# Tuning a minibinder against a USP domain

Our target is a USP domain-containing protein from Euteleostomi.

Target sequence: DACTSKSCITHQKFAMALYEQSVCRSCGASSDPLPFTELVHYVSTTALCQQVLEKRDERFGELLQAASTVGDLRNCPSNCGQRIKIRRVLMNSPEIVTIGFVWDSEQSDLTEDVIRSLGPHLNLSGLFYRVTDERAKKSELLLVGMICYSSRHYCAFTYHTKSSKWVFFDDATVKEVRLDFRVI

Starting minibinder: VKVKTRKEVIDIRHEAELEELLEWIKEQKKKNGDDDDDDDVGITIILTPDYNADDDELVKVIQ

Predicted structure:
Amino acid sequence: DACTSKSCITHQKFAMALYEQSVCRSCGASSDPLPFTELVHYVSTTALCQQVLEKRDERFGELLQAASTVGDLRNCPSNCGQRIKIRRVLMNSPEIVTIGFVWDSEQSDLTEDVIRSLGPHLNLSGLFYRVTDERAKKSELLLVGMICYSSRHYCAFTYHTKSSKWVFFDDATVKEVRLDFRVI
Amino acid sequence: VKVKTRKEVIDIRHEAELEELLEWIKEQKKKNGDDDDDDDVGITIILTPDYNADDDELVKVIQ
């Protein structure tokens, strides 16, 4: 069922309370802040892979932030003629951060490129222009799960912190696996 | 793992270990026979602050 705006458990654990605002550096005008909520933070795979090629030594979170802002240009709020980037600010400290990938390349299959770009952790403060919650500012996020599907079948990988091991699940199988990620 | 500089760290790879995911994707496409109709791949990653990594709760979310 649809989630109401009351204090549901899904919103308490997953919701990213954000606002976006543009500020023109040329004339000083700013838009009114526009609040919104994300449960899943979506990233273009074309944009991500382009950032990986251009910035080989950047951390995964910084590549994600750069990929998220590609093409986010708006007219200056006062219509001074400038096109400016939108700023997104995180206002809370979600307990679980979920990132989905948008497969928008028509030219090629970027699946392997995206998988190989994954890192084992990232700073929450690196995903957005600004993070205002004091706890969230200091948060280093650990990759603890991946949900994957292909051709109508699902699998999942989960990281078990006590044993430092990954466990794989699909329709018929549960098995222990080892996943190594790039280290930066 | 020994880290010297950022560039040297980037050169360290065990890409074969992610091959399980890549092989699983290939197997799903092969099982369905013709993959022209269903090219969709979906990947969603889940991250949590390391002070809040609860294995039991993560399993519930994925299930």

Every structure and binding outcome here comes from a model, and none is measured.

## The binder's strands

We begin with Ile45→Phe in the binder's second strand and Asp50→Lys in the following loop. Predicted affinity is about unchanged, so the starting design remains our reference, the best design so far. Ile45 sits among hydrophobic target residues, including Phe60, Ile99 and Phe101, while Asp50 lies near the like charge of target Glu140. The variant cannot be placed reliably, so we cannot say what the new side chains do.

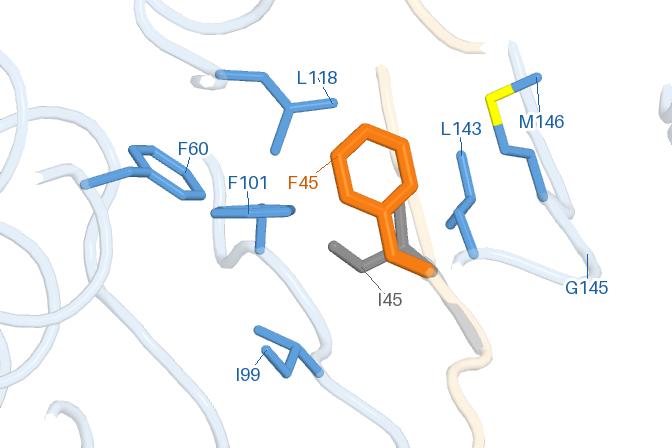
Ile45→Phe, with the old side chain gray, the new one orange, and target residues including Phe60, Ile99 and Phe101 blue. In every panel, a dashed line is a polar contact in that particular model; only those that persist from model to model count as bonds in the text.

Next is Lys60→Arg in the third strand, which ties with the reference in silico. Neither side chain holds a lasting contact with the target, and we keep lysine.

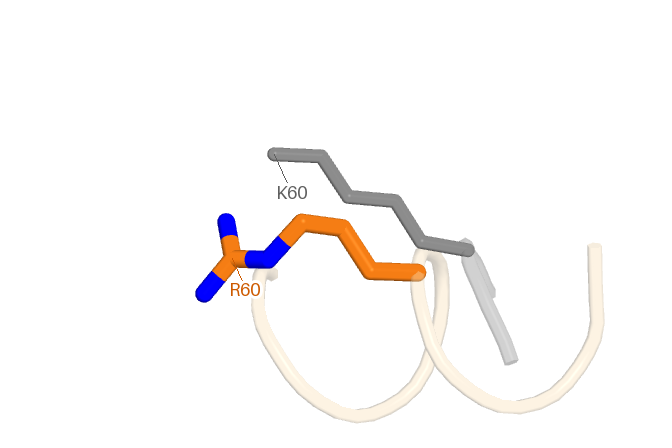
Lys60→Arg, with no target residue near enough to draw.

## Where helix and strands meet the target

Now take Glu20→Asp and Leu21→Met, neighbors on the binder's helix. Predicted affinity increases greatly. Position 20 gives up a salt bridge to target Lys175 and a contact with Val177, and rests against Phe157. Position 21 keeps target Cys148 and Phe157 while trading Ile115 for Met146 and Cys155.

The whole binder also shifts, bringing its Ile10 against target Pro120 and His121 and parting its Arg13 from the like charge of target Arg182. Flexible methionine and shorter aspartate may let the helix settle better, although we cannot divide the credit. This variant becomes the reference.

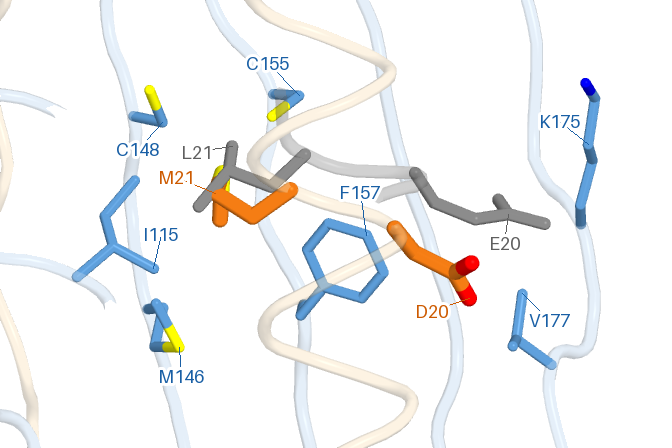
Leu21→Met and Glu20→Asp, with target Met146, Cys148, Phe157 and Lys175.

With Ile43→Asn in the second strand and Leu58→Tyr in the third, the variant underperforms in silico by a wide margin. Asn43 keeps the backbone hydrogen bond to target Phe101 and still touches Trp103, but loses isoleucine's packing against Phe101 and Ile115. Tyr58 only grazes target Ile184, where leucine had both packing and a backbone bond. A polar amide in an oily site is a plausible cost, as is the loosened third strand. We keep neither.

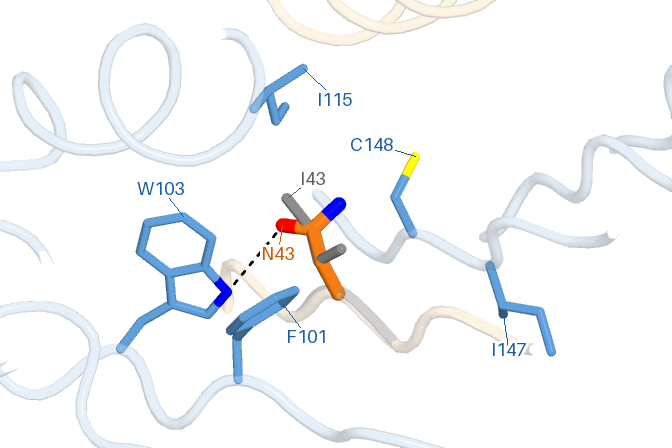
Ile43→Asn beside target Phe101, Trp103 and Ile115.

Asp20→Glu in the helix, paired with Ile62→Val near the binder's end, leaves predicted affinity about level, and the reference stands. Glutamate touches target Phe157 as aspartate does, while Val62 loses a backbone bond to target Asp180 and contact with Arg182. Since glutamate can return at no evident cost, Met21 may matter more to the earlier gain, though no variant isolates it.

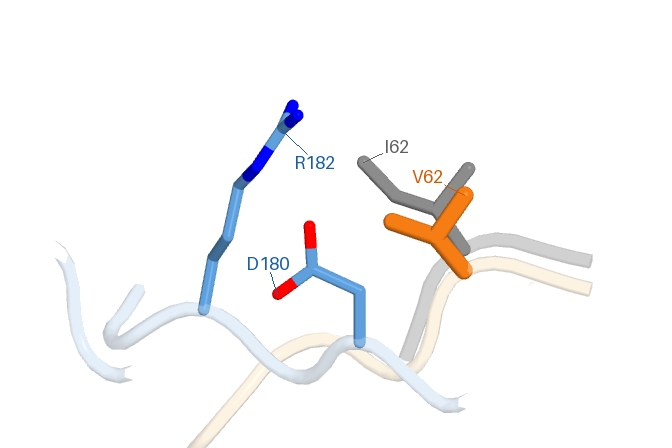
Ile62→Val near target Asp180 and Arg182.

What about Asn32→Ser, toward the end of the helix? It matches the reference in silico and is set aside. Serine hydrogen-bonds to target Ser151, where asparagine simply rests, but the binder's Lys60 and Ile62 lose interactions elsewhere, perhaps offsetting that bond.

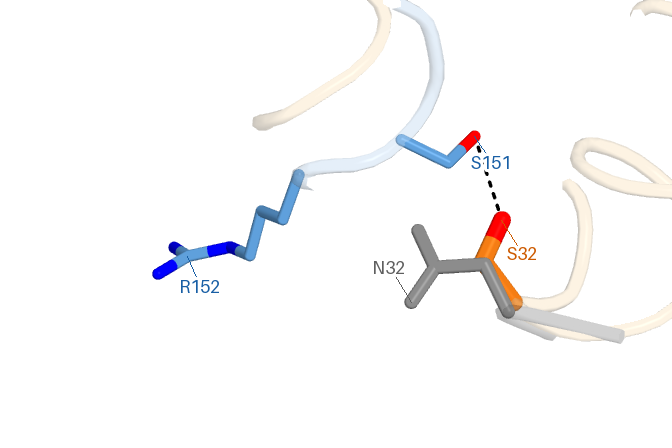
Asn32→Ser beside target Ser151 and Arg152.

## Along the face of the helix

We turn to Glu17→Ala, in the middle of the helix, and predicted affinity increases. Glutamate lies against target Met146, Phe157 and Trp166, a hydrophobic setting that offers little to a charge. Alanine touches only Trp166, while the binder's Met21 gains target Ile115 and its Asp20 gains target Val177. Removing a poorly accommodated charge, or simply its bulk, probably helps the helix seat itself. Notice that a residue can touch less and serve better. Ala17 joins the reference.

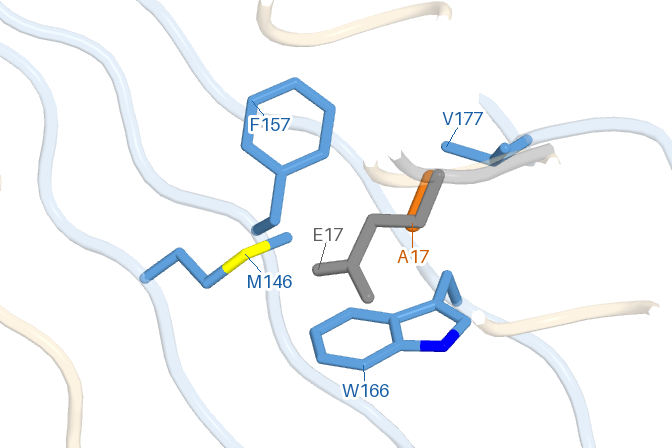
Glu17→Ala among target Met146, Phe157 and Trp166.

Combine His14→Trp in the helix with Asp50→Asn in the loop, and predicted affinity decreases. Tryptophan reaches target Leu143 and Trp166 but loses histidine's hydrogen bond to the backbone of Leu118. Asn50 lacks aspartate's hydrogen bond to target His121, and the binder's Leu18 loses target Leu118 and Met146. The large ring may disturb neighboring packing, but either substitution could be responsible, and both are dropped.

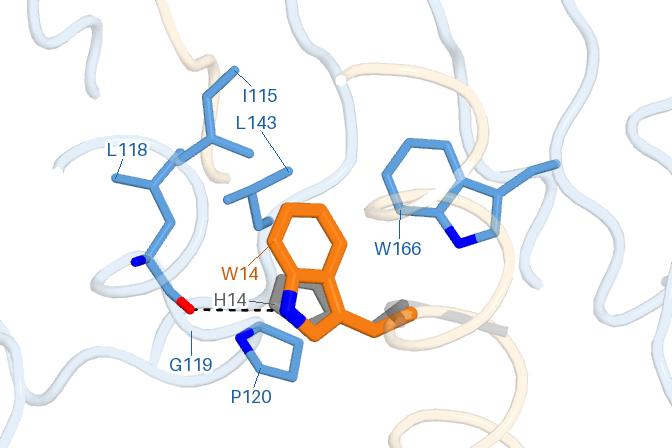
His14→Trp with target Leu118, Pro120, Leu143 and Trp166.

The helix substitutions Asp20→Ile and Ile25→Val together make no appreciable difference to predicted affinity. Ile20 keeps target Phe157 and swaps Val177 for Phe168, while the smaller Val25 keeps target Ser150 but loses Thr111. This looks like an even trade, and suggests that position 20 does not require a charge. The reference stays.

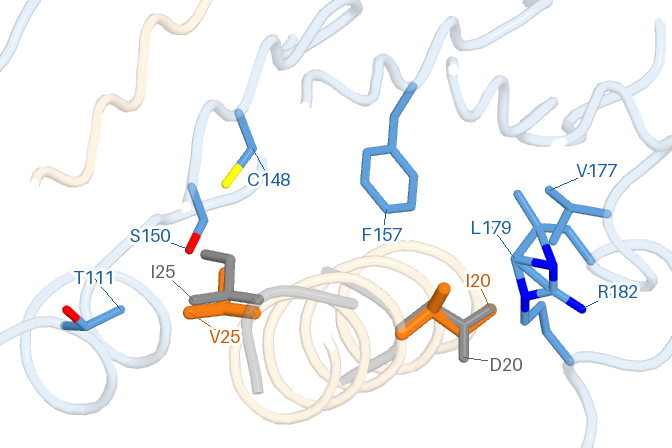
Asp20→Ile and Ile25→Val, with target Thr111, Ser150, Phe157 and Val177.

A variant carrying His14→Thr and Met21→Leu performs on a par with the reference in silico and is not adopted. Thr14 exchanges the hydrogen bond to target Leu118 for one to Trp166. Leu21 touches the same target residues as methionine: Ile115, Met146, Cys148 and Phe157. In this setting, then, methionine does not appear essential, which cautions us against crediting it alone for the earlier gain.

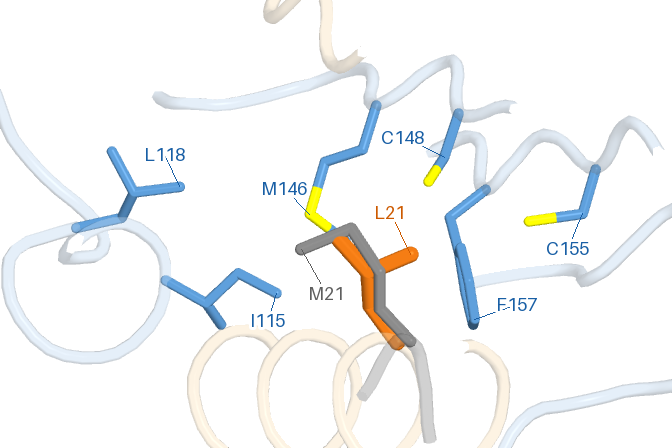
Met21→Leu among target Ile115, Met146, Cys148 and Phe157.

Still on the helix, we have Glu15→Tyr with Leu22→Ile. Predicted affinity holds steady, and so does the reference. Position 15 only skims the target with either side chain. Ile22 retains target Glu112 and Ile115 and adds Arg116, and the binder's Lys26 forms a salt bridge with target Glu112. The contacts do not explain why these additions bring no benefit.

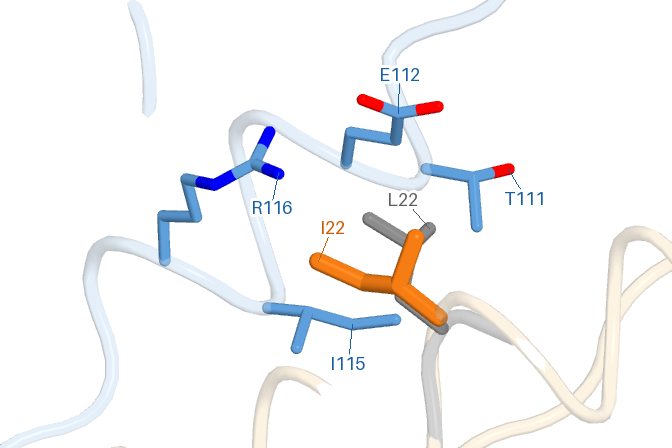
Leu22→Ile beside target Glu112, Ile115 and Arg116.

Val9→Gln, early in the helix, comes out even in silico. The longer glutamine rests against target Ser164, which valine hardly reaches, but that small polar contact seems to be worth little. Valine stays.

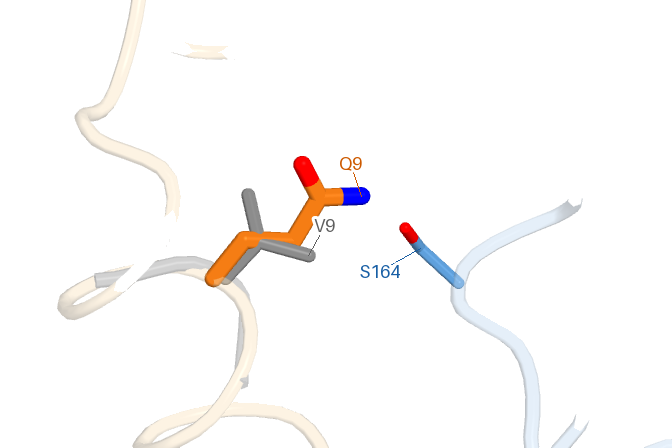
Val9→Gln near target Ser164.

Now consider Trp24→Tyr in the helix with Ile43→Val in the second strand. Predicted affinity is essentially the same, and neither is carried forward. Tyr24 keeps target Cys155 and Phe168 but gives up the rest of tryptophan's broad footprint, including Cys148 and His153. Val43 loses target Ile115, yet still lies against Phe101 and Trp103. New contacts from the binder's first residues to target Phe181 and Ile184 may compensate. The contrast with Asn43 suggests that this position prefers a hydrophobic side chain, although both variants carry a second substitution.

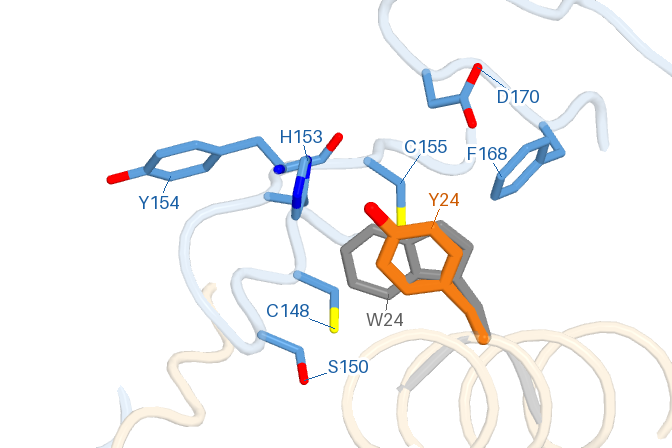
Trp24→Tyr with target Cys148, His153, Cys155 and Phe168.

## The far end of the second strand

Thr48→Leu neither outperforms nor underperforms the reference in silico. Both residues touch target Ile96 and Val144 and make the same backbone bond to Leu142. The backbone may be what matters here, and we retain threonine.

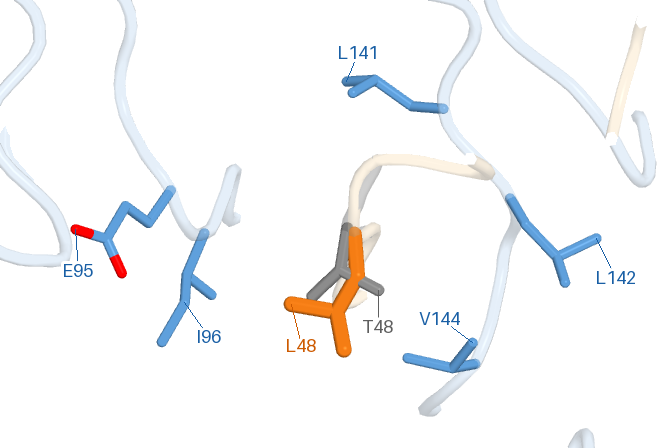
Thr48→Leu beside target Ile96, Leu142 and Val144.

One residue away, Leu47→Phe outperforms the reference in silico. Phenylalanine preserves the backbone bond to target Val97 and the packing against Ile99, Leu122, Leu141, Leu142 and Leu143, and it also reaches Phe60. The larger ring probably fills this hydrophobic pocket more completely. Elsewhere, the binder's first residues gain target Phe181 and Ile184, while its Asp50 loses the hydrogen bond to target His121. We carry Phe47 into the reference.

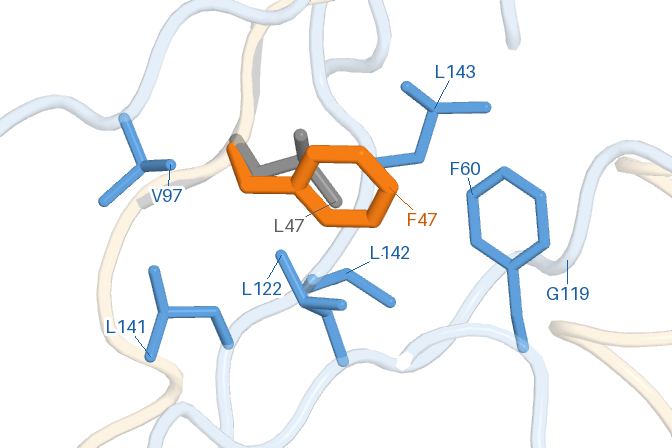
Leu47→Phe among target Phe60, Leu122, Leu141 and Leu143.

## The helix and its adjoining loop

On this background we revisit Asn32→Ser, and predicted affinity scarcely moves. This time asparagine makes the hydrogen bond to target Ser151, and serine only brushes it. Taken together, the two comparisons suggest that this bond contributes little. Asparagine remains.

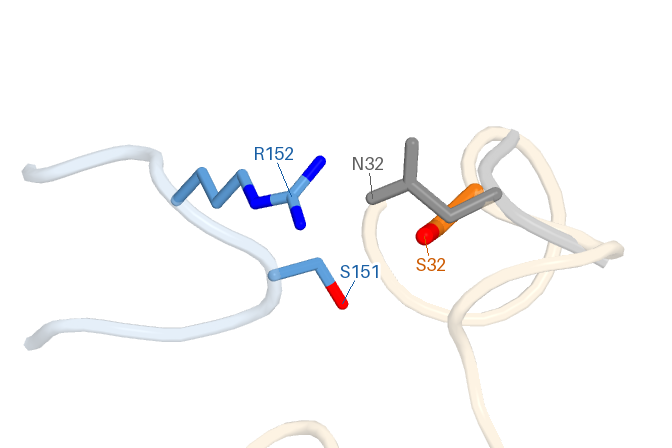
Asn32→Ser near target Ser151 and Arg152.

Leu18→Ala, in the middle of the helix, draws level with the reference in silico. Leucine lies against target Ile115, Leu118 and Met146, whereas alanine hardly reaches Ile115. The binder's Ile10 and Ile46 pick up contacts elsewhere, but it is unclear why the lost packing costs so little. We keep leucine.

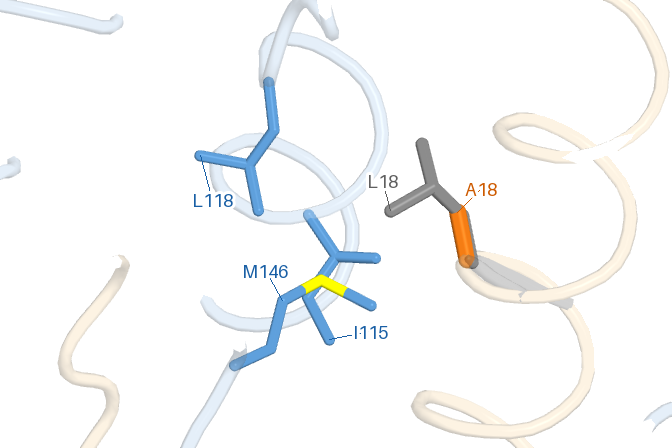
Leu18→Ala with target Ile115, Leu118 and Met146.

With Asp40→Glu, in the loop before the second strand, predicted affinity stays about where it is. Both acids lie at the fringe of target Tyr149, Ser150 and Ser151, and the extra length finds no new partner. The reference is unchanged.

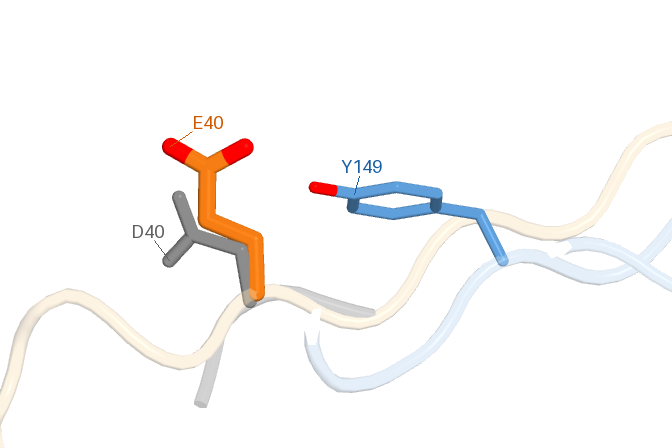
Asp40→Glu near target Tyr149.

## The interface as a whole

The best design carries Glu17→Ala, Glu20→Asp, Leu21→Met and Leu47→Phe, and it far outperforms the starting design in silico.

Final sequence: VKVKTRKEVIDIRHEAALEDMLEWIKEQKKKNGDDDDDDDVGITIIFTPDYNADDDELVKVIQ

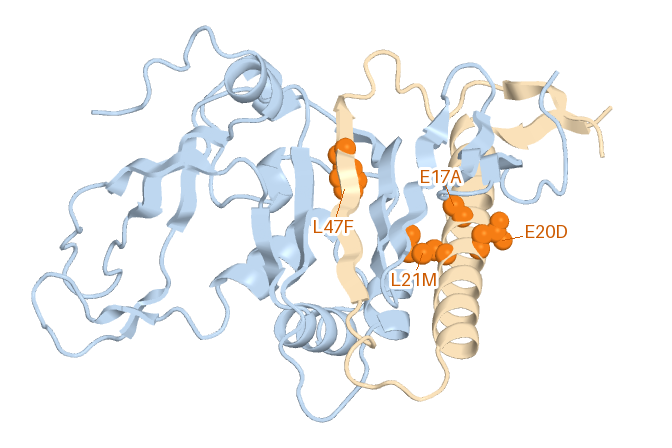
The final complex, with the target pale blue, the binder pale orange, and side chains that differ from the start as orange spheres.

So what does this target want? The predictions favor a binder strand that pairs with the target's backbone and presents hydrophobic side chains at positions 43, 45 and 47. Isoleucine or valine at 43 suits target Phe101 and Trp103, isoleucine serves at 45, and phenylalanine at 47 reaches target Phe60.

On the helix, they favor a small, uncharged residue at 17, facing target Trp166, and methionine or leucine at 21, against target Met146, Cys148 and Phe157. Asp20 with Met21 gives the large gain, although each can later be replaced. An aromatic residue at 24 covers target Cys155 and Phe168, and binder positions 9, 15, 18, 32, 40, 48 and 60 tolerate the substitutions tried.

The predictions argue against glutamate at 17 and, less certainly because they come in pairs, against Asn43 with Tyr58 and Trp14 with Asn50. Added polar contacts at the rim bring little predicted benefit, so the more promising course is to match side-chain size and chemistry to the target's hydrophobic surfaces.